# Designing a minibinder against a MalT-like TPR protein

The target is a MalT-like TPR region domain-containing protein from Lewinellaceae.

Target sequence: METDFVQLGRGLLVAYARHDYPAVGGLARQYLSAAEHHRHSAYYGTAVHQANTLLGLMELREGRPDRAADYLLASARTPGSPQLTFLGPSMLLAESLLAAGQSSAVIHYLQECRKLWKLSFGTLGKWRRQIARGRVPDFGANLSYLIDYKTFG

Starting binder: GKTRAELEAELAALERRLARYRARYARWFDENPELKGTPAFERDKARFYARLGLILARKEELDEERRQ

The predicted pose of the binder on its target:
């Protein structure tokens, strides 16, 4: 059921907030599996984005930045959603990957996010230009949107 | 049509309206944790996304007009 699907997503975000990292990986994969039964849901694209973002954060915690970058790009390979259109993509994993030297992957991610964040009003382009110049943008609320359980549900 | 300056001014005004909705959205979720999952909460959430749809539709209209 769609309510159960959204609650699975909320449970994943709560586990991350509580630093229950062993549970995060399993819950993220369960959430992706459930998403395949909800492809027509308004939450499908958000679920793909959230789960891959958190899986990428887990890979980075395990010292695998190249795998984390793959998850970053996978998080943008979604049909979109009202949440992604309005709030925009999470920059939490992207910020960490910039610090890990993965600026090319982050620039590619921002380009892919153009089809998702339709209400960016030029913010994606601004961030890309800052990164290309060797700067780390102030990502603001996009460090918490969709990943902080208090902003989802 | 509108001039480029008029279109840019309308897009800037629409962006400011969106920023106000984003701030209301964040406060509403933070201030009402016990109401999550209730029918009233879901209805209010649906209203926020309906307003998003209106902003998007207007932005798409302005973007198309700018290309003329």
């Amino acid at each position: 059921m769609e309510t159960d699907f959204v609650q699975l997503g909320r449970g994943l975000l709560v586990a991350y907030a509580r630093h229950d990292y062993p549970a995060v990986g399993g819950l993220a994969r369960q959430y992706l599996s459930a998403a395949e039964h909800h492809r027509h849901s308004a939450y499908y694209g958000t679920a793909v984005h959230q789960a891959n973002t958190l899986l990428g954060l887990m890979e980075l915690r395990e010292g695998r930045p190249d795998r984390a970058a793959d998850y970053l790009l996978a998080s943008a390979r979604t049909p979109g959603s009202p949440q992604l259109t309005f709030l925009g993509p999470s920059m939490l994993l992207a910020e960490s990957l910039l610090a890990a030297g993965q600026s090319s992957a982050v620039i590619h991610y921002l380009q892919e996010c153009r089809k998702l964040w339709k209400l960016s009003f030029g913010t994606l382009g601004k961030w890309r230009r800052q990164i290309a110049r060797g700067r780390v943008p102030d990502f603001g609320a996009n460090l918490s949107y969709l990943i902080d359980y208090k902003t989802f549900g | 049509g509108k001039t480029r300056a008029e279109l840019e001014a309308e897009l800037a005004a629409l962006e400011r309206r969106l920023a106000r909705y984003r701030a209301r959205y964040a406060r509403w979720f933070d201030e009402n944790p016990e109401l999550k999952g209730t029918p009233a909460f879901e209805r209010d959430k649906a209203r926020f996304y309906a307003r998003l749809g209106l902003i998007l539709a207007r932005k798409e209209e302005l973007d198309e007009e700018r290309r003329q």

All structures here are predicted, and each change in ranking reflects how a model judges the variant's interface, with nothing measured.

## Around target Phe121 and Phe86

The first mutant is p.Glu15Lys + p.Tyr49Arg. Binder Glu15, in helix 1, rests against target Phe121, while Tyr49, in helix 2, lies on target Pro82 and Gln83. It ranks far lower than the start, which is kept. The complex cannot be placed with confidence, so there are no new contacts to read. Trading an aromatic ring for a flexible, charged chain could be costly, but this pair alone cannot assign the blame.

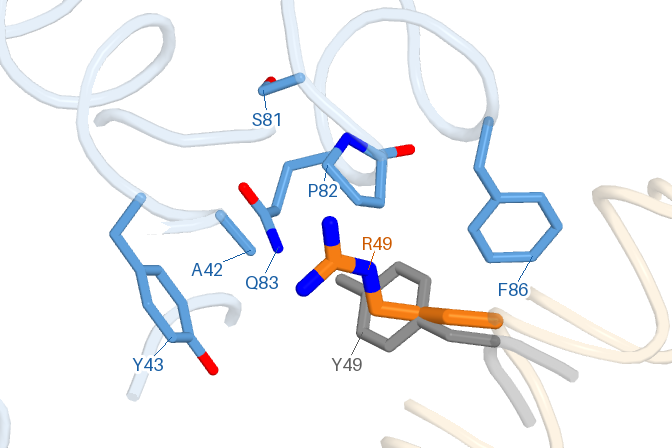
The p.Tyr49Arg edit laid onto the earlier pose, with the old side chain gray, the new one orange and target residues, including Pro82, Gln83 and Phe86, blue. These views use one predicted model apiece and draw its polar contacts as dashes; the description keeps to bonds found in a majority of the models.

Next, p.Leu18Tyr changes a helix 1 leucine that touches target Phe86, Leu119 and Phe121. This mutant ranks far higher and becomes the best design so far. The tyrosine keeps those contacts and adds hydrogen bonds to target Trp117 and the backbone of Phe86. Nearby, binder Arg22 moves from target Phe86 to Leu87, bonding to its backbone. The likely advantage is that the ring fills a greasy site while its hydroxyl reaches polar partners that leucine cannot use.

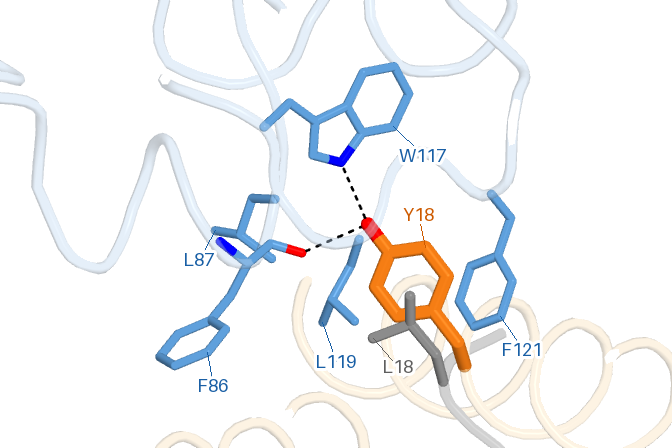
The p.Leu18Tyr edit among target Phe86, Leu87, Trp117, Leu119 and Phe121.

## The target's C-terminal tail and Lys118 loop

In p.Glu15Lys + p.Phe29Tyr, the glutamate beside target Phe121 changes along with a helix 1 ring lying on target Thr151, Phe152 and Gly153. The ranking is about the same, and neither edit is kept. Lys15 still meets Phe121, and Tyr29 retains Thr151 and Phe152. Reversing the charge at 15 appears harmless here, which casts suspicion on Arg49 in the first mutant, although the background differs.

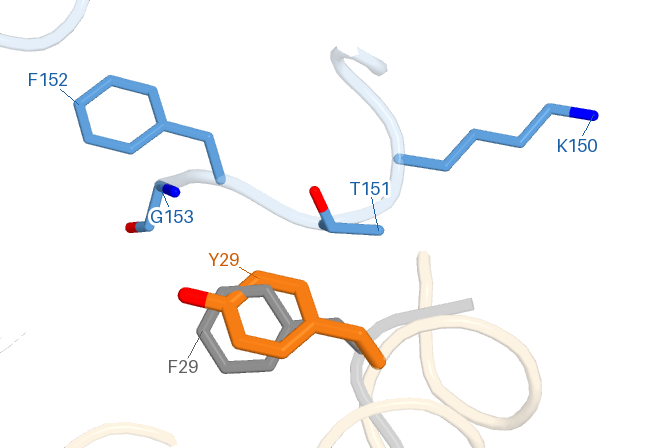
The p.Phe29Tyr edit beside target Lys150, Thr151, Phe152 and Gly153.

The mutant p.Asp30Gly + p.Leu56Arg alters a helix 1 aspartate that grazes target Lys150 and a helix 2 leucine set against target Phe86, Lys118 and Leu119. It ranks lower and is dropped. Arg56 exchanges Phe86 for target Thr85 and brings its positive charge close to Lys118, while Gly30 remains marginal. Repulsion is a plausible cause, as is glycine's tendency to loosen a helix.

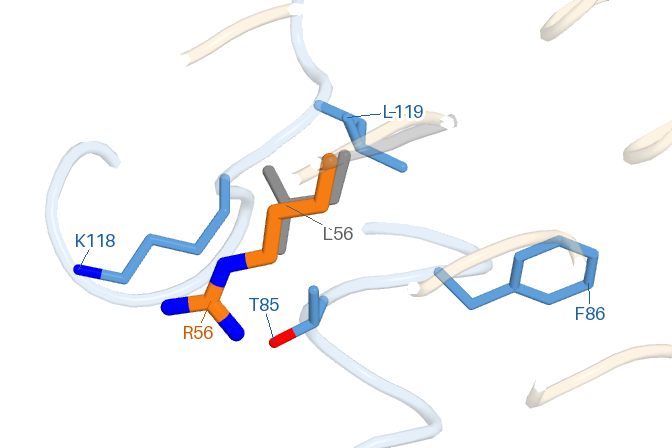
The p.Leu56Arg edit with target Thr85, Phe86, Lys118 and Leu119.

Two lysines become aromatic in p.Lys36Trp + p.Lys59Tyr. Lys36, in the binder's loop, hydrogen bonds to the backbone of target Tyr149 and Lys150, despite sitting near the like charge of target Arg10. Lys59, in helix 2, leans on target Phe121. The ranking falls far below the best design so far, and the pair is discarded. No reliable pose emerges. Tryptophan may be unable to replace the loop's hydrogen bonds, but either edit could be responsible.

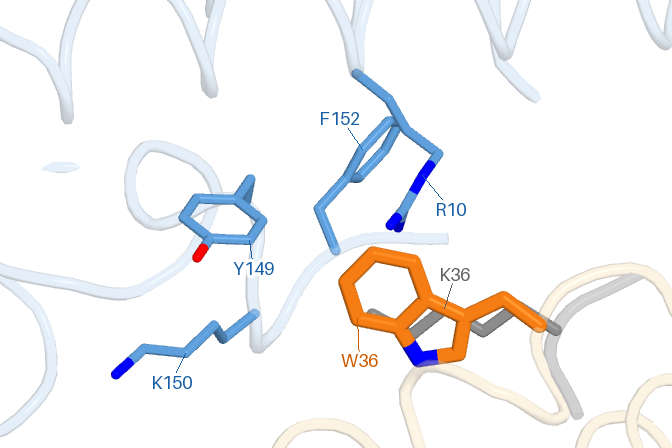
The p.Lys36Trp edit laid onto the earlier pose, near target Arg10, Tyr149, Lys150 and Phe152.

With p.Leu11Arg + p.Glu15Lys, both edits are in helix 1 near target Phe121, which Leu11 only brushes and Glu15 contacts. This one ranks about level and is not carried forward. Both new side chains lie against Phe121, and binder Lys59 gains a hydrogen bond to the backbone of target Lys118. Extra contacts evidently need not raise the ranking.

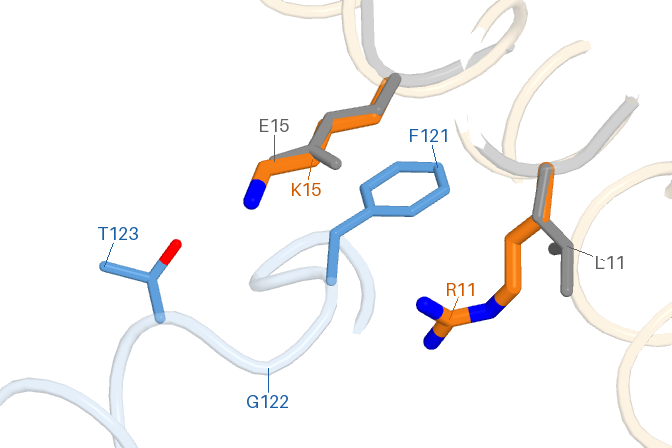
The p.Leu11Arg + p.Glu15Lys edits next to target Phe121, Gly122 and Thr123.

## The patch at target Phe86 and Leu87

The pair p.Asp30Arg + p.Leu52Phe replaces the aspartate at the fringe of target Lys150 and a helix 2 leucine resting on target Phe86. It ranks higher, so both edits join Tyr18 in the best design so far. Arg30 lies along target Lys150 and Thr151, and Phe52 spans Phe86 and Leu87, though binder Leu56 loses Phe86. The larger ring may cover the hydrophobic patch better, and arginine reaches farther than aspartate, but their contributions are not separated.

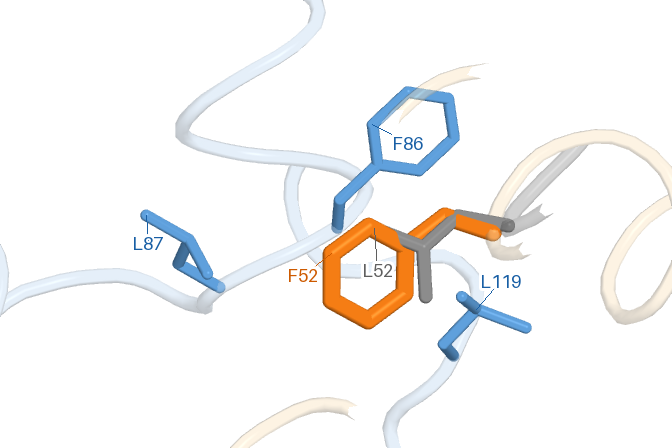
The p.Leu52Phe edit against target Phe86, Leu87 and Leu119.

Then comes p.Arg22Leu + p.Leu56Phe. Arg22, in helix 1, contacts target Leu87, Asn142 and Tyr145, with hydrogen bonds to each, while Leu56 sits on target Lys118 and Leu119. A far lower ranking rules this mutant out. The binder shifts, leaving Leu22 scarcely in reach of target Phe86 and Phe56 skimming target Pro79 and Gly80. Binder Tyr18, Ala26 and Arg30 also lose contacts. Perhaps the ring is too bulky at 56, or leucine fits poorly at 22.

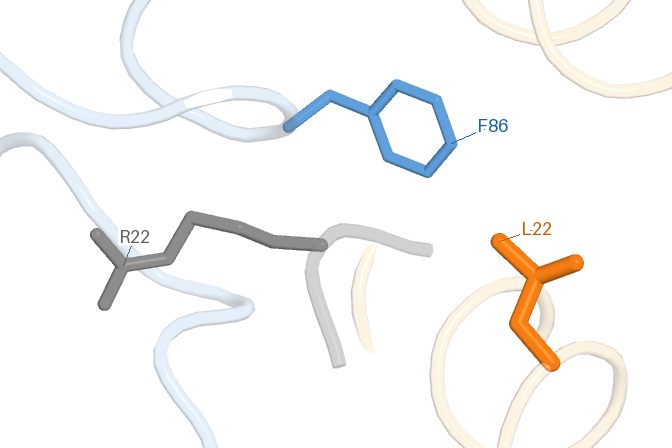
The p.Arg22Leu edit near target Phe86, with the old binder laid onto the new pose.

## Along binder helix 1

The single edit p.Phe29Leu removes the ring covering target Thr151, Phe152 and Gly153. The ranking hardly moves, and Phe29 stays. Leucine touches only Thr151, while binder Lys36 picks up a hydrogen bond to the backbone of Phe152. Either that bond compensates or the ring contributes less than its contacts suggest.

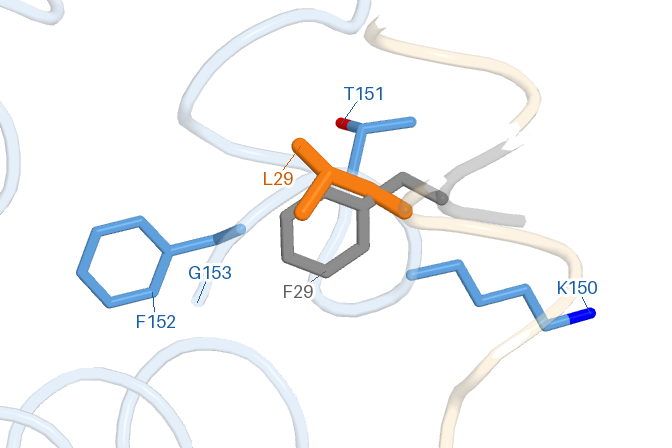
The p.Phe29Leu edit by target Lys150, Thr151, Phe152 and Gly153.

In p.Glu15Gln + p.Tyr18Trp, the edits fall on the glutamate against target Phe121 and the tyrosine bonded to target Trp117 and the Phe86 backbone. The mutant ranks about even with the best design so far and is set aside. Gln15 keeps Phe121. Trp18 preserves the backbone bond and nestles among target Leu87, Trp117, Leu119 and Phe121, while helix 2 gains contacts and others along helix 1 are lost. A large aromatic hydrogen bond donor seems to suit this site, even without a bond to Trp117.

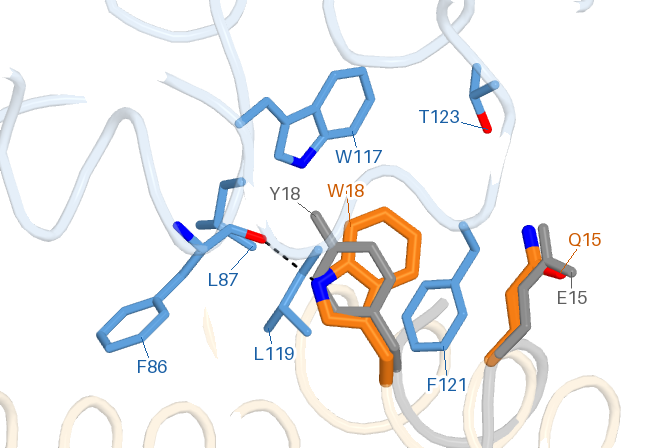
The p.Glu15Gln + p.Tyr18Trp edits with target Phe86, Leu87, Trp117, Leu119 and Phe121.

Farther along the helix is p.Ala26Leu + p.Pro33Ser. Ala26 touches target Tyr145, and Pro33 has no consistent partner. This pair ranks higher, and both edits are carried forward. Leu26 stays on Tyr145, and Ser33 just reaches target Lys150. Binder Lys36 now engages target Phe152 and Gly153, and Phe52 adds target Leu119, although binder Tyr18, Arg22 and Arg30 each give up a contact. Leucine may cover the tyrosine ring more fully, or removing proline may let the helix end and loop settle differently.

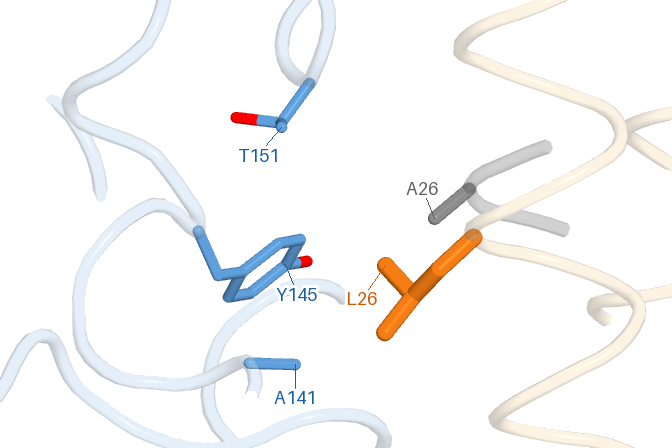
The p.Ala26Leu edit with target Ala141, Tyr145 and Thr151.

The mutant p.Glu15Ala + p.Arg22Glu trims the side chain on target Phe121 and reverses the charge of the arginine bonded to target Asn142 and the Leu87 backbone. Its rank is essentially unchanged, so it is not adopted. Ala15 still touches Phe121. Glu22 rests on Leu87 without either bond, while binder Tyr49 gains one to target Gln83. The arginine's bonds look dispensable or replaceable.

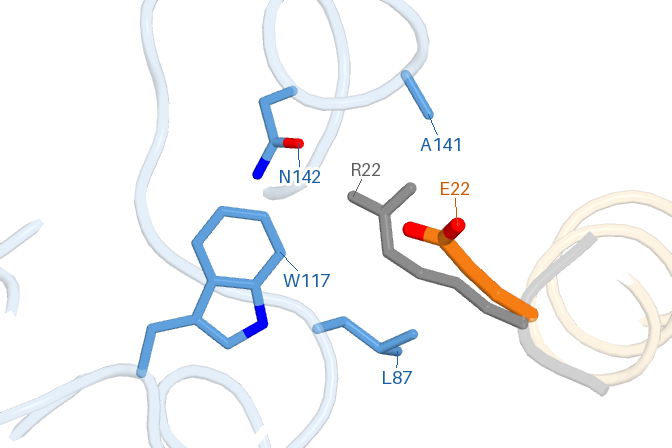
The p.Arg22Glu edit near target Leu87, Trp117, Ala141 and Asn142.

With p.Arg22Thr + p.Phe29His, that same arginine changes together with the phenylalanine now spanning target Lys150 through Gly153. The result ranks alongside the best design so far, which stands. Thr22 keeps only its contact with Leu87, His29 holds Thr151 and Phe152, and binder Tyr49 again bonds to target Gln83. Both positions seem to accept smaller, polar side chains.

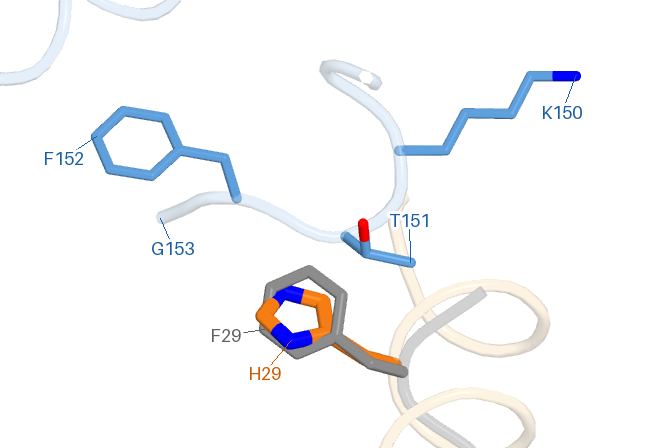
The p.Phe29His edit facing target Lys150, Thr151, Phe152 and Gly153.

Next is p.Leu14Lys + p.Arg30Met. Leu14 lies against target Phe121, and Arg30 by now hydrogen bonds to target Ser144. The ranking holds steady, and neither edit is retained. Lys14 maintains the Phe121 contact, probably through its hydrocarbon stem, and Met30 settles on target Lys150 and Thr151. A positive charge at 30 appears unnecessary.

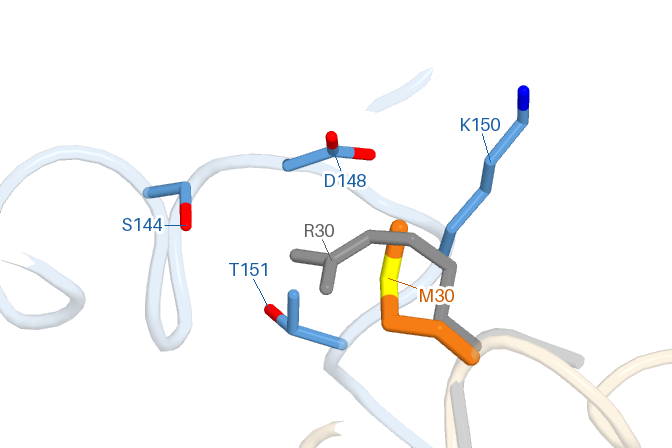
The p.Arg30Met edit among target Ser144, Asp148, Lys150 and Thr151.

## Both helices, from target Pro82 to Phe121

In helix 2, p.Tyr49Phe + p.Ile55Phe changes the tyrosine on target Pro82 and Phe86 and the isoleucine on target Phe121. It ranks much the same and is left behind. Phe49 keeps its partners and adds target Gln83 and Leu87. Phe55 moves to target Leu119, which binder Phe52 loses. The hydroxyl at 49 seems optional, and the bulk at 55 may simply redistribute the packing.

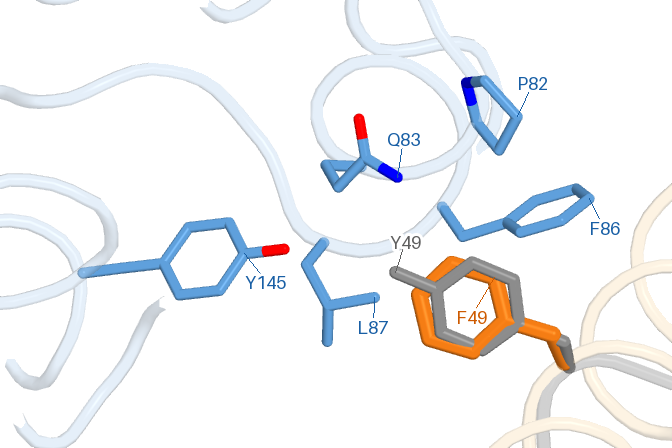
The p.Tyr49Phe edit with target Pro82, Gln83, Phe86 and Leu87.

On its own, p.Leu14Arg replaces a leucine that contacts target Phe121. There is no real change in rank, and leucine remains. Arginine meets the same ring, suggesting, as lysine did, that a long charged side chain can supply enough surface here.

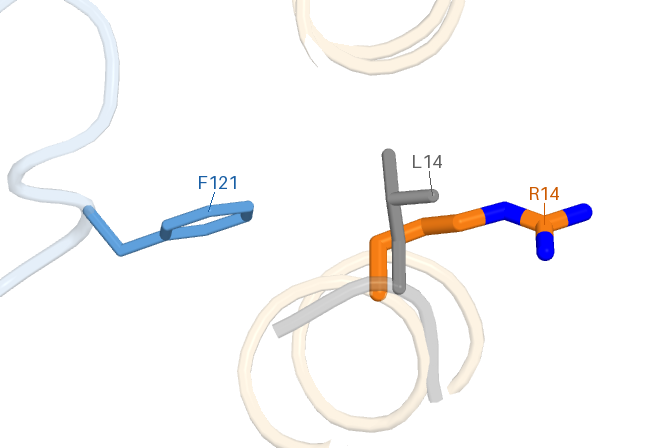
The p.Leu14Arg edit beside target Phe121.

The edit p.Arg22Thr, this time alone, removes the arginine bonded to target Asn142 and the Leu87 backbone. The two designs rank about equally, and Arg22 is kept. Threonine still touches Leu87, binder Arg30 and Tyr49 gain contacts with target Thr151 and Gln83 respectively, and binder Leu56 loses target Phe86. This tolerance makes Phe56 the likelier problem in p.Arg22Leu + p.Leu56Phe, though neither of those edits is tested alone.

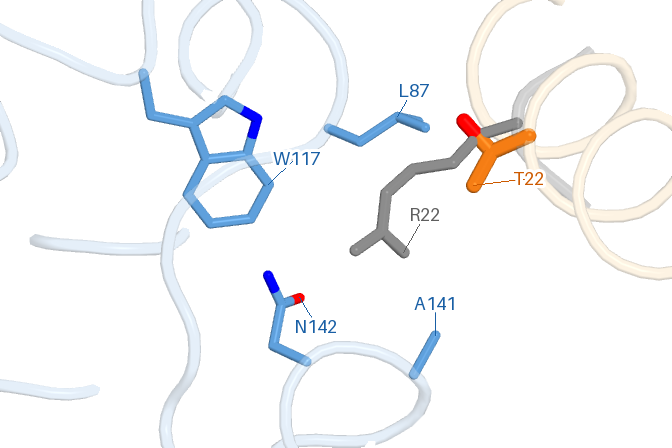
The p.Arg22Thr edit with target Leu87, Trp117, Ala141 and Asn142.

## The whole interface

The best design overall is p.Leu18Tyr + p.Ala26Leu + p.Asp30Arg + p.Pro33Ser + p.Leu52Phe. It ranks far higher than the start, and its interface is predicted with confidence.

Final binder: GKTRAELEAELAALERRYARYRARYLRWFRENSELKGTPAFERDKARFYARFGLILARKEELDEERRQ

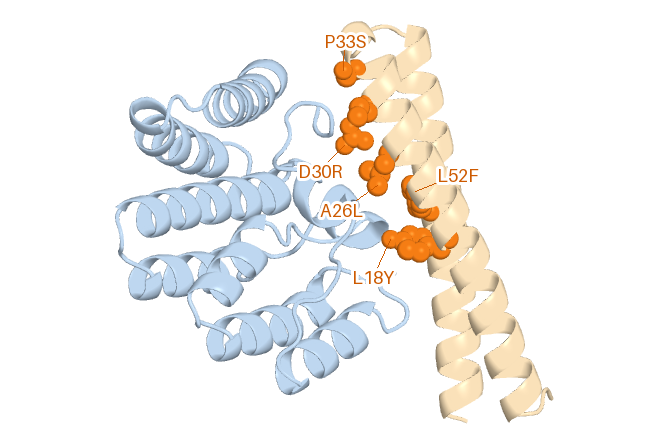
The final complex, with the target pale blue, the binder pale orange and side chains that differ from the start as orange spheres.

The predictions favor a binder that covers target Phe86, Leu87, Leu119 and Phe121. The clearest preference is at binder position 18, for an aromatic side chain that donates a hydrogen bond to the Phe86 backbone: tyrosine, or apparently tryptophan. They also favor Phe52 on that patch together with Arg30, and Leu26 on target Tyr145 together with Ser33, each supported only as a pair.

Binder positions 14, 15 and 29 accept varied side chains, and 22 accepts threonine or glutamate, with little change in predicted binding. The safer choices elsewhere are an aromatic ring at 49, leucine at 56 and lysines at 36 and 59. Avoid arginine at 49, positive charge or extra bulk at 56 beside target Lys118, glycine at 30, leucine at 22 and aromatic replacements for those lysines, remembering that each warning comes from a double mutant in which the other edit may be the cause.